User: The target is a Streptomyces tetracyclin repressor-like C-terminal domain-containing protein: MARHEADRVIHDQQELSSLTSWAAWYQWRDKVVDRYRAQGTDCPLHAALSQLGTASDAASTVAGELLDQWQQQLAAGIRRMRDGDEIAHALDADREAAALLAGIQGGVLILLTTDRIAHLEAALDLGIAHLRAPGRRDR

The starting template is a 65-residue minibinder: SSAEIRLFQQVLRMAQRILREIRREAADDDGDDDEDDFEGDPFAWLLRQLIRLLRRAIRRARAAS

Predicted complex (target, then binder):
């Protein structure tokens, strides 16, 4: 009993809060795409960020804090891959996470505007490919 | 302001509703960690953070009034 529950918790942490393998990164990518594809006409997280970001100083602070926490999660995943020598150590994890987050937000905006998911998929796929590139990614 | 608090409450209720739907879809039986996240869903953790931030923002707005 406890063994099965502990295995499920460990597995869930690896997929969501611990991006420590490329398999975990591609699983996360697929789950993001599947969630947005399943929502069809509505993205509640994007709707919340949009409403909060333009309502008042206090509301935009909430939206900014959420985006900061999201970027920090992505940066932590990049740092874990760097610690495992899967990403070049010269790579700036915070800057790379910022770029990936911006790509996700842009891809979601285009999805909600045009009903096309390809921009979100491209942002995720090329973002991960960029992270995996050998130490000449700056070219 | 009361308009600002109403907005925060509206977004909070929406976030809570969506988080419950995600839990229902995941056959929510783990009991122990369902307030912290639904770790199989990419948005569950973010929605929990949003709920925490909104609760704090509501408390601050009420204390300032």
């Amino acid at each position: 009993m406890a063994r099965h529950e502990a295995d499920r918790v460990i597995h869930d942490q690896q997929e969501l809060s611990s991006l420590t393998s490329w398999a975990a990164w591609y699983q996360w990518r697929d789950k993001v795409v599947d969630r947005y594809r399943a929502q069809g006409t509505d993205c509640p997280l994007h709707a919340a960020l949009s409403q909060l970001g333009t309502a008042s100083d206090a509301a935009s602070t909430v939206a900014g804090e959420l985006l900061d926490q999201w970027q920090q999660q992505l940066a932590a995943g990049i740092r874990r891959m760097r610690d495992g020598d899967e990403i070049a150590h010269a790579l700036d994890a915070d800057r790379e996470a910022a770029a990936l987050l911006a790509g996700i937000q842009g891809g979601v905006l285009i999805l909600l505007t045009t009903d096309r998911i390809a921009h979100l998929e491209a942002a995720l796929d090329l973002g991960i490919a960029h992270l995996r590139a050998p130490g000449r990614r700056d070219r | 302001s009361s308009a600002e608090i109403r907005l925060f409450q509206q977004v909070l209720r929406m976030a809570q509703r969506i988080l419950r739907e995600i839990r229902r879809e995941a056959a929510d039986d783990d009991g122990d960690d369902d307030e912290d996240d639904f770790e199989g869903d990419p948005f569950a953790w973010l929605l929990r953070q949003l709920i925490r931030l909104l609760r704090r923002a509501i408390r601050r707005a009420r204390a300032a009034s």

Where does it sit?

Advisor: Its two helices cover a mostly helical, hydrophobic patch including target Pro44, Leu45, Leu52, Val62 and Leu66, while its connecting loop reaches target Lys31 and Arg35. All structures and binding outcomes here are computed predictions, not measurements.

User: Binder Glu4 hydrogen-bonds to target Ser56, loop Asp30 has no steady partner, and second-helix Leu50 touches target Leu66. In the model, does E4Q/D30Y/L50V tighten or loosen the complex?

Advisor: It loosens the modelled complex greatly, leaving no reliable placement. The shorter valine may underfill the hydrophobic patch, though simultaneous replacements obscure the cause.

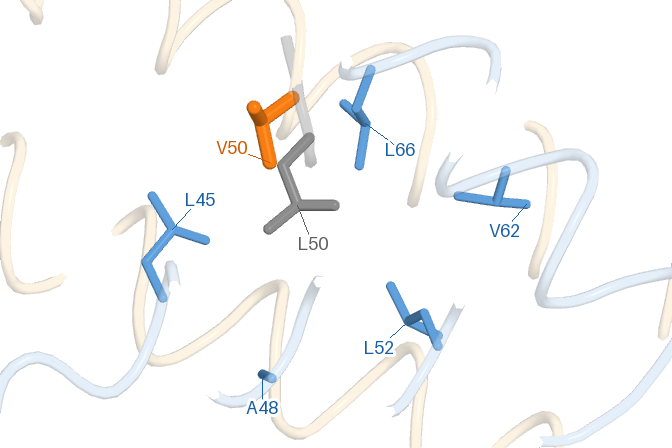
L50V near target Leu45 and Leu66, with the old side chain gray, the new one orange and target residues blue. The close-ups each come from a single predicted structure, whose polar contacts are dashed; some don't hold up in repeat predictions, and the text doesn't count them.

User: Binder Phe38 and Glu39 graze target Leu16 and Glu15, while Phe43, starting the second helix, rests on target Arg35 and Tyr36. Could F38L/E39N/F43N give a tighter hold?

Advisor: No, a far looser predicted hold. Both loop contacts fade, and Asn43 only brushes target Arg35 and Leu45. A small amide probably cannot replace the ring's broad surface.

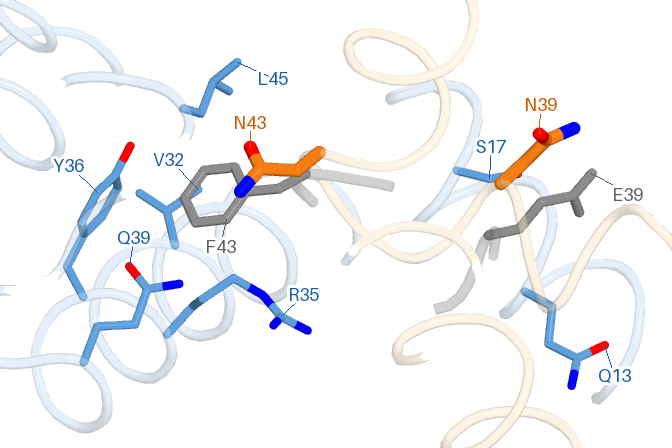
F43N/E39N with target Gln13, Arg35 and Tyr36.

User: Binder Leu53 lies against target Glu65 and Leu66. Changing it alongside Glu4 and Phe43, is E4N/F43Y/L53Q better, worse or equivalent?

Advisor: A much worse binder, as predicted. Yet Asn4 and Tyr43 keep their partners, and Gln53 trades target Leu66 for a hydrogen bond to target Gln69. These contacts hardly explain so large a drop.

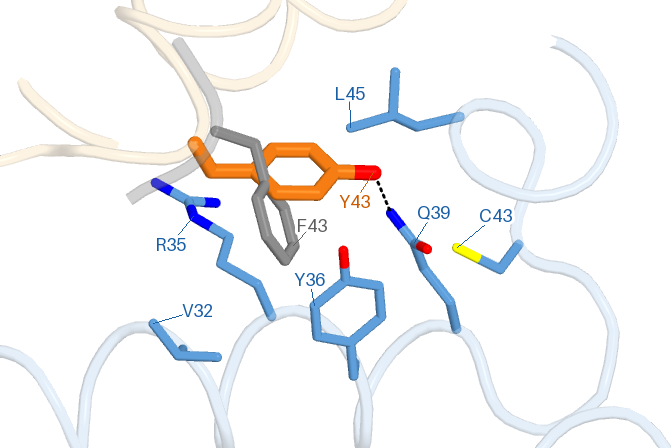
F43Y beside target Arg35, Tyr36 and Leu45.

User: Binder Leu7 skims the area around target Gln51, Glu25 forms a salt bridge with target Arg35, and Gln49 grazes target Gln69. Is the L7I/E25D/Q49N variant stronger?

Advisor: No, it is predicted to bind about as well, so the template stays. Ile7 meets target Gln51 and Ala55, and Asn49 meets target Gln69, perhaps offsetting the salt bridge that the shorter Asp25 loses.

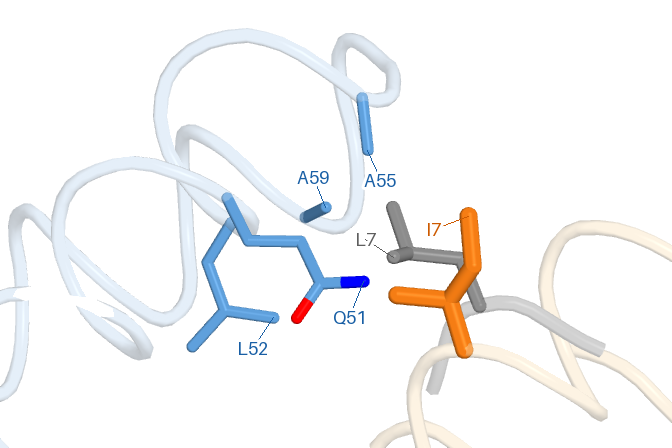
L7I beside target Gln51 and Ala55.

User: Binder Pro42 sits against target Lys31 and Val32, and Leu54 against target Val62. After E4Q/P42G/L54E, does binding go down?

Advisor: Yes, predicted binding falls sharply, with no dependable pose. Glycine may slacken the loop, and glutamate brings charge to a nonpolar contact.

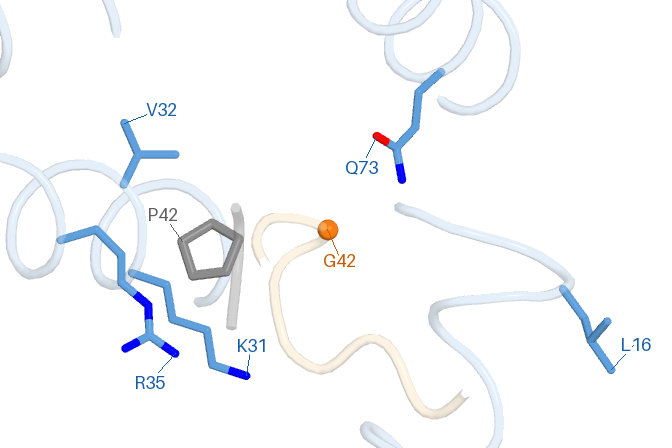
P42G near target Lys31 and Val32.

User: Binder Leu46 nestles against target Leu45 and Trp70. Does E39H/P42D/L46P, which also alters the loop, tighten or loosen the complex?

Advisor: It loosens the computed complex severely, and no clear arrangement emerges. Proline lacks a backbone hydrogen-bond donor and plausibly disrupts the second helix.

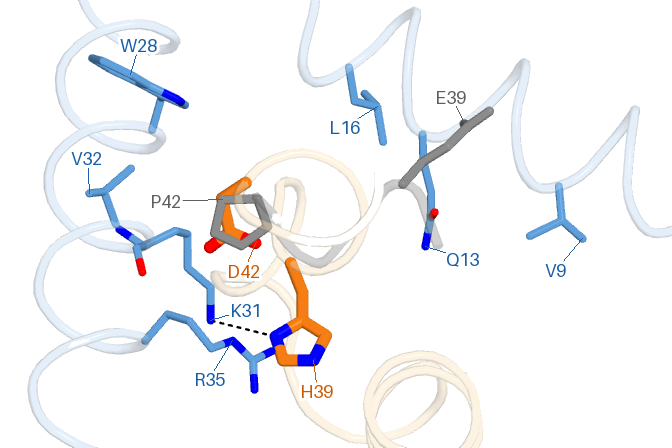
P42D/E39H with target Gln13, Lys31 and Val32.

User: On the binder's first helix, Val11 touches target Ala48 and Leu52, and Met14 touches target Pro44 and Ala48. Could V11I/M14Q/E39K give a tighter hold?

Advisor: Yes, a tighter predicted hold, and this becomes the template. Ile11 adds target Gln51, while binder Gln14 makes only faint contact and Lys39 nothing steady. Binder Phe38 gains target Glu15 and Leu19. Isoleucine's extra carbon may improve packing, but its contribution isn't isolated.

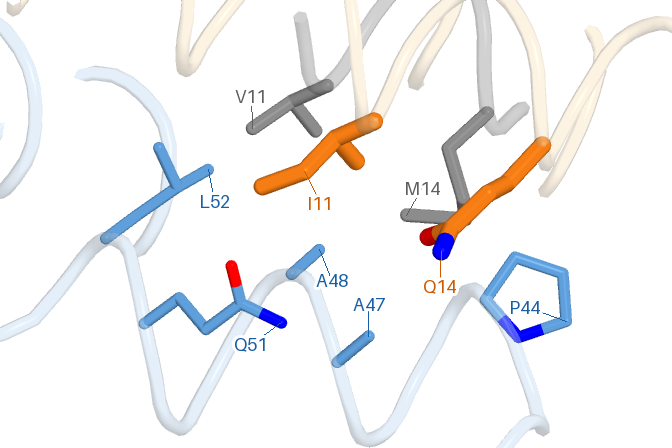
V11I/M14Q with target Pro44, Ala48 and Gln51.

User: Binder Leu7 now touches target Gln51 and Leu52, Phe8 covers target Leu52, Ala58 and Ala59, and Arg48 grazes target Asp12. Evaluate L7Y/F8R/R48K: better, worse or equivalent?

Advisor: Far worse in the prediction, without a trustworthy pose. Arginine's charge probably suits that nonpolar surface poorly.

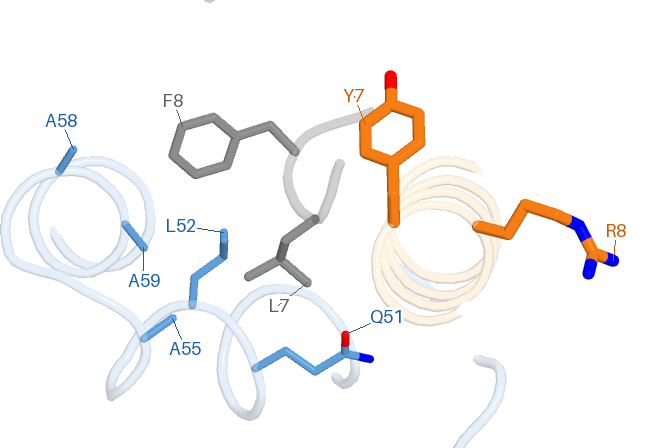
F8R/L7Y laid onto the earlier design's pose, near target Gln51, Leu52 and Ala59.

User: Binder Gly40's backbone hydrogen-bonds to target Lys31, Phe43 sits by target Tyr36, and Trp45 spans target Asp12, Gln13, Glu15, Gln69 and Gln73. Is G40W/F43M/W45H stronger?

Advisor: No, it is predicted to be weaker. The binder shifts, and although Trp40 keeps the backbone bond, Met43 loses target Val32 and Trp70, and His45 merely brushes target Gln73. Shrinking both large aromatics likely costs packing.

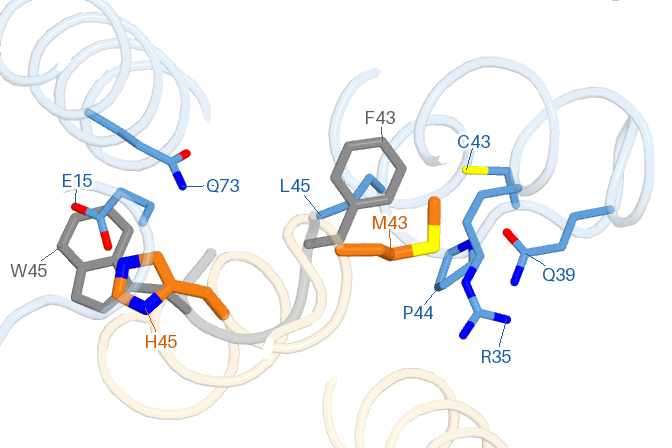
F43M/W45H with target Arg35, Leu45 and Gln73.

User: Binder Gln14 skims target Pro44 and Ala47, Ile18 touches target Pro44, and Arg52 grazes target Asp12. After Q14H/I18F/R52A, does binding go down?

Advisor: No, predicted binding goes up instead, making this the template. His14 meets target Pro44 and hydrogen-bonds to target Asp42's backbone, Phe18 spans target Arg35, Gln39 and Pro44, and Ala52 has no steady partner. The two rings may cover this edge more fully.

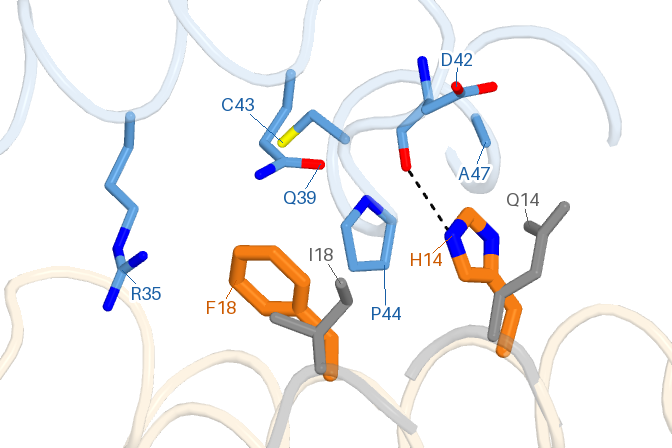
Q14H/I18F beside target Arg35, Gln39, Asp42 and Pro44.

User: Binder Asp41 pairs with target Arg35, which Phe43 also touches, and Leu54 still meets target Val62. Does D41H/F43M/L54F tighten or loosen the complex?

Advisor: It loosens the modelled complex drastically, leaving the placement uncertain. Removing both a salt bridge and a ring around that arginine is a plausible cause.

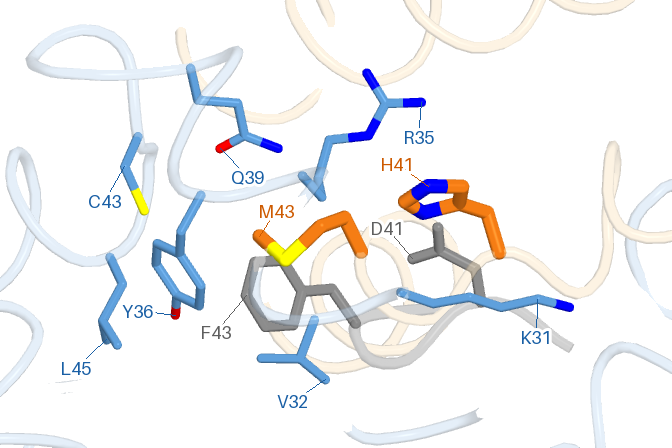
F43M/D41H near target Arg35 and Tyr36.

User: Binder His14 holds target Asp42's backbone. Could H14I/F43W/L54W, which also enlarges the side chains facing target Tyr36 and Val62, give a tighter hold?

Advisor: No, the expected hold is far looser, with no convincing pose. Isoleucine's side chain cannot hydrogen-bond, and the tryptophans may crowd the interface.

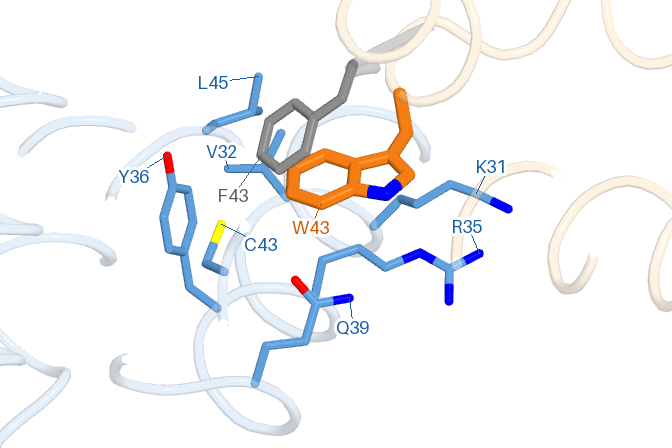
F43W among target Arg35, Tyr36 and Leu45.

User: Binder Glu4 still bonds to target Ser56, Arg48 now forms a salt bridge with target Asp12, and Ala57 grazes target Val62. Is E4D/R48K/A57L better, worse or equivalent?

Advisor: Much worse, by prediction. Leu57 gains packing against target Ala58, Ala59 and Val62, but Asp4 loses the hydrogen bond and Lys48 the salt bridge. Both keep their charge, so geometry may matter, or the leucine may displace the helix.

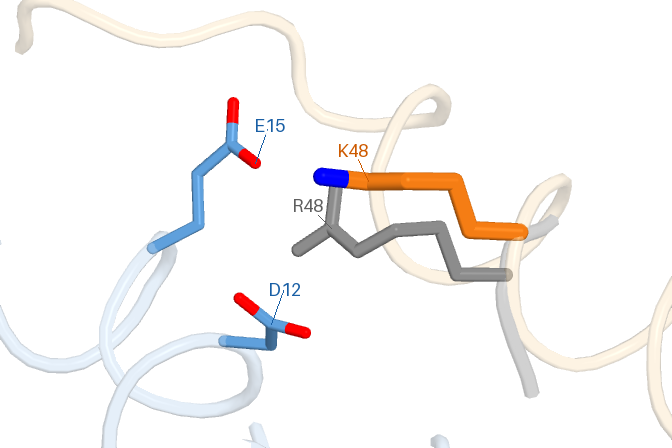
R48K with target Asp12 and Glu15.

User: Binder Phe8 covers target Leu52, Trp45 lies on target Gln69 and Gln73, and Leu50 touches target Ala48 and Leu66. Is F8A/W45Y/L50Q stronger?

Advisor: No, it is computed to be much weaker. Ala8 scarcely reaches target Leu52 and Tyr45 loses target Gln69. Gln50 hydrogen-bonds to target Pro44's backbone, apparently too little to repay the lost hydrophobic surface.

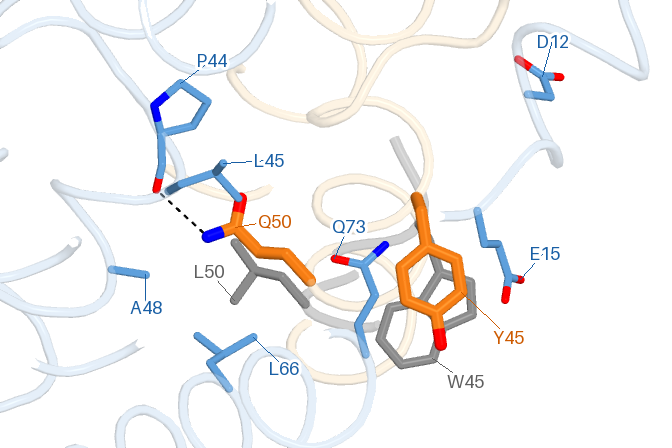
W45Y/L50Q with target Glu15, Pro44, Leu66 and Gln73.

User: Binder Asp37 now hydrogen-bonds to target Gln27, and Phe38 nestles among target Leu19, Ala24, Gln27, Trp28 and Lys31. After D37Q/F38L/F43D, does binding go down?

Advisor: Yes, predicted binding drops steeply. Gln37 and Leu38 lose those contacts, although Asp43 forms a salt bridge with target Arg35. That pairing seemingly cannot compensate for two missing rings.

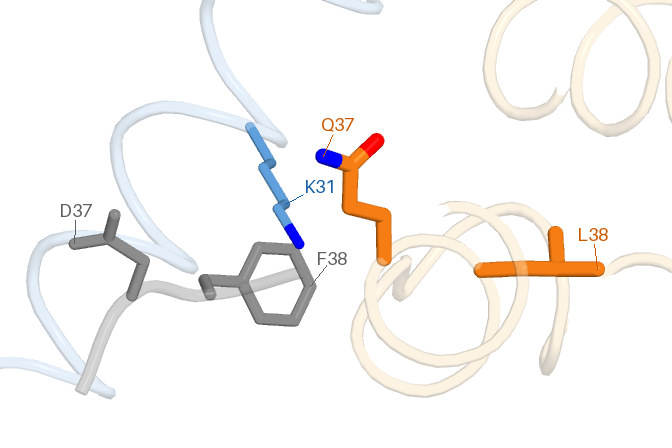
F38L/D37Q near target Lys31, with the old binder laid onto the new pose.

User: Near binder Asp37, Lys39 grazes target Lys31, while Gln49 touches target Gln69. Does D37A/K39E/Q49R tighten or loosen the complex?

Advisor: It loosens the modelled complex. Arg49 keeps target Gln69, but Ala37 loses the hydrogen bond, and unchanged binder Phe38 leaves target Leu19, Ala24 and Gln27. Asp37 may help position the loop.

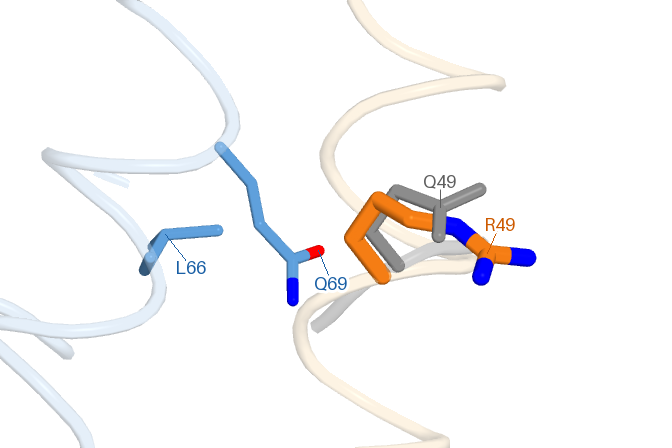
Q49R beside target Leu66 and Gln69.

User: Which design is best overall?

Advisor: The predictions favor the current template, which carries V11I/M14H/I18F/E39K/R52A relative to the start and has a confidently modelled interface: SSAEIRLFQQILRHAQRFLREIRREAADDDGDDDEDDFKGDPFAWLLRQLIALLRRAIRRARAAS

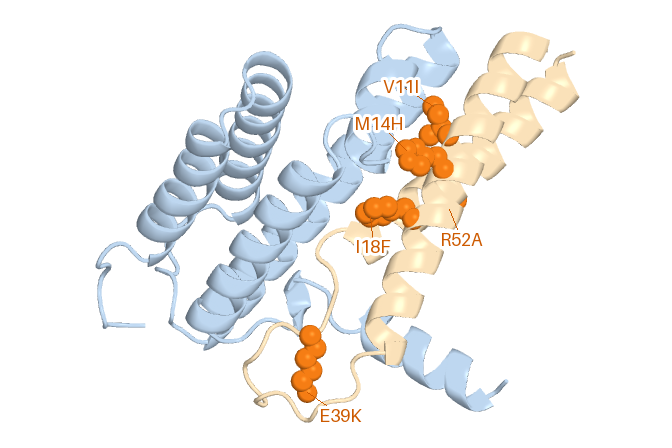
The final complex, with the target pale blue, the binder pale orange and side chains differing from the start as orange spheres.

User: What does this target want from a binder?

Advisor: Replacements come in groups, so individual preferences are inferences. On the binder's first helix, the predictions favor hydrophobic Phe8 and Ile11 around target Leu52, with hydrogen-bonding His14 and aromatic Phe18 around target Pro44. In the loop, they favor Asp37 and Phe38 by target Gln27, rigid Pro42, and acidic Asp41 facing target Arg35.

On the second helix, they favor Phe43 against target Arg35 and Tyr36; every variant replacing it fares worse, even with another aromatic. They also favor broad Trp45, Arg48 paired with target Asp12, and leucines at 46, 50, 53 and 54. They disfavor charged or undersized side chains on the hydrophobic face, proline within that helix, and giving up broad packing for a lone polar bond.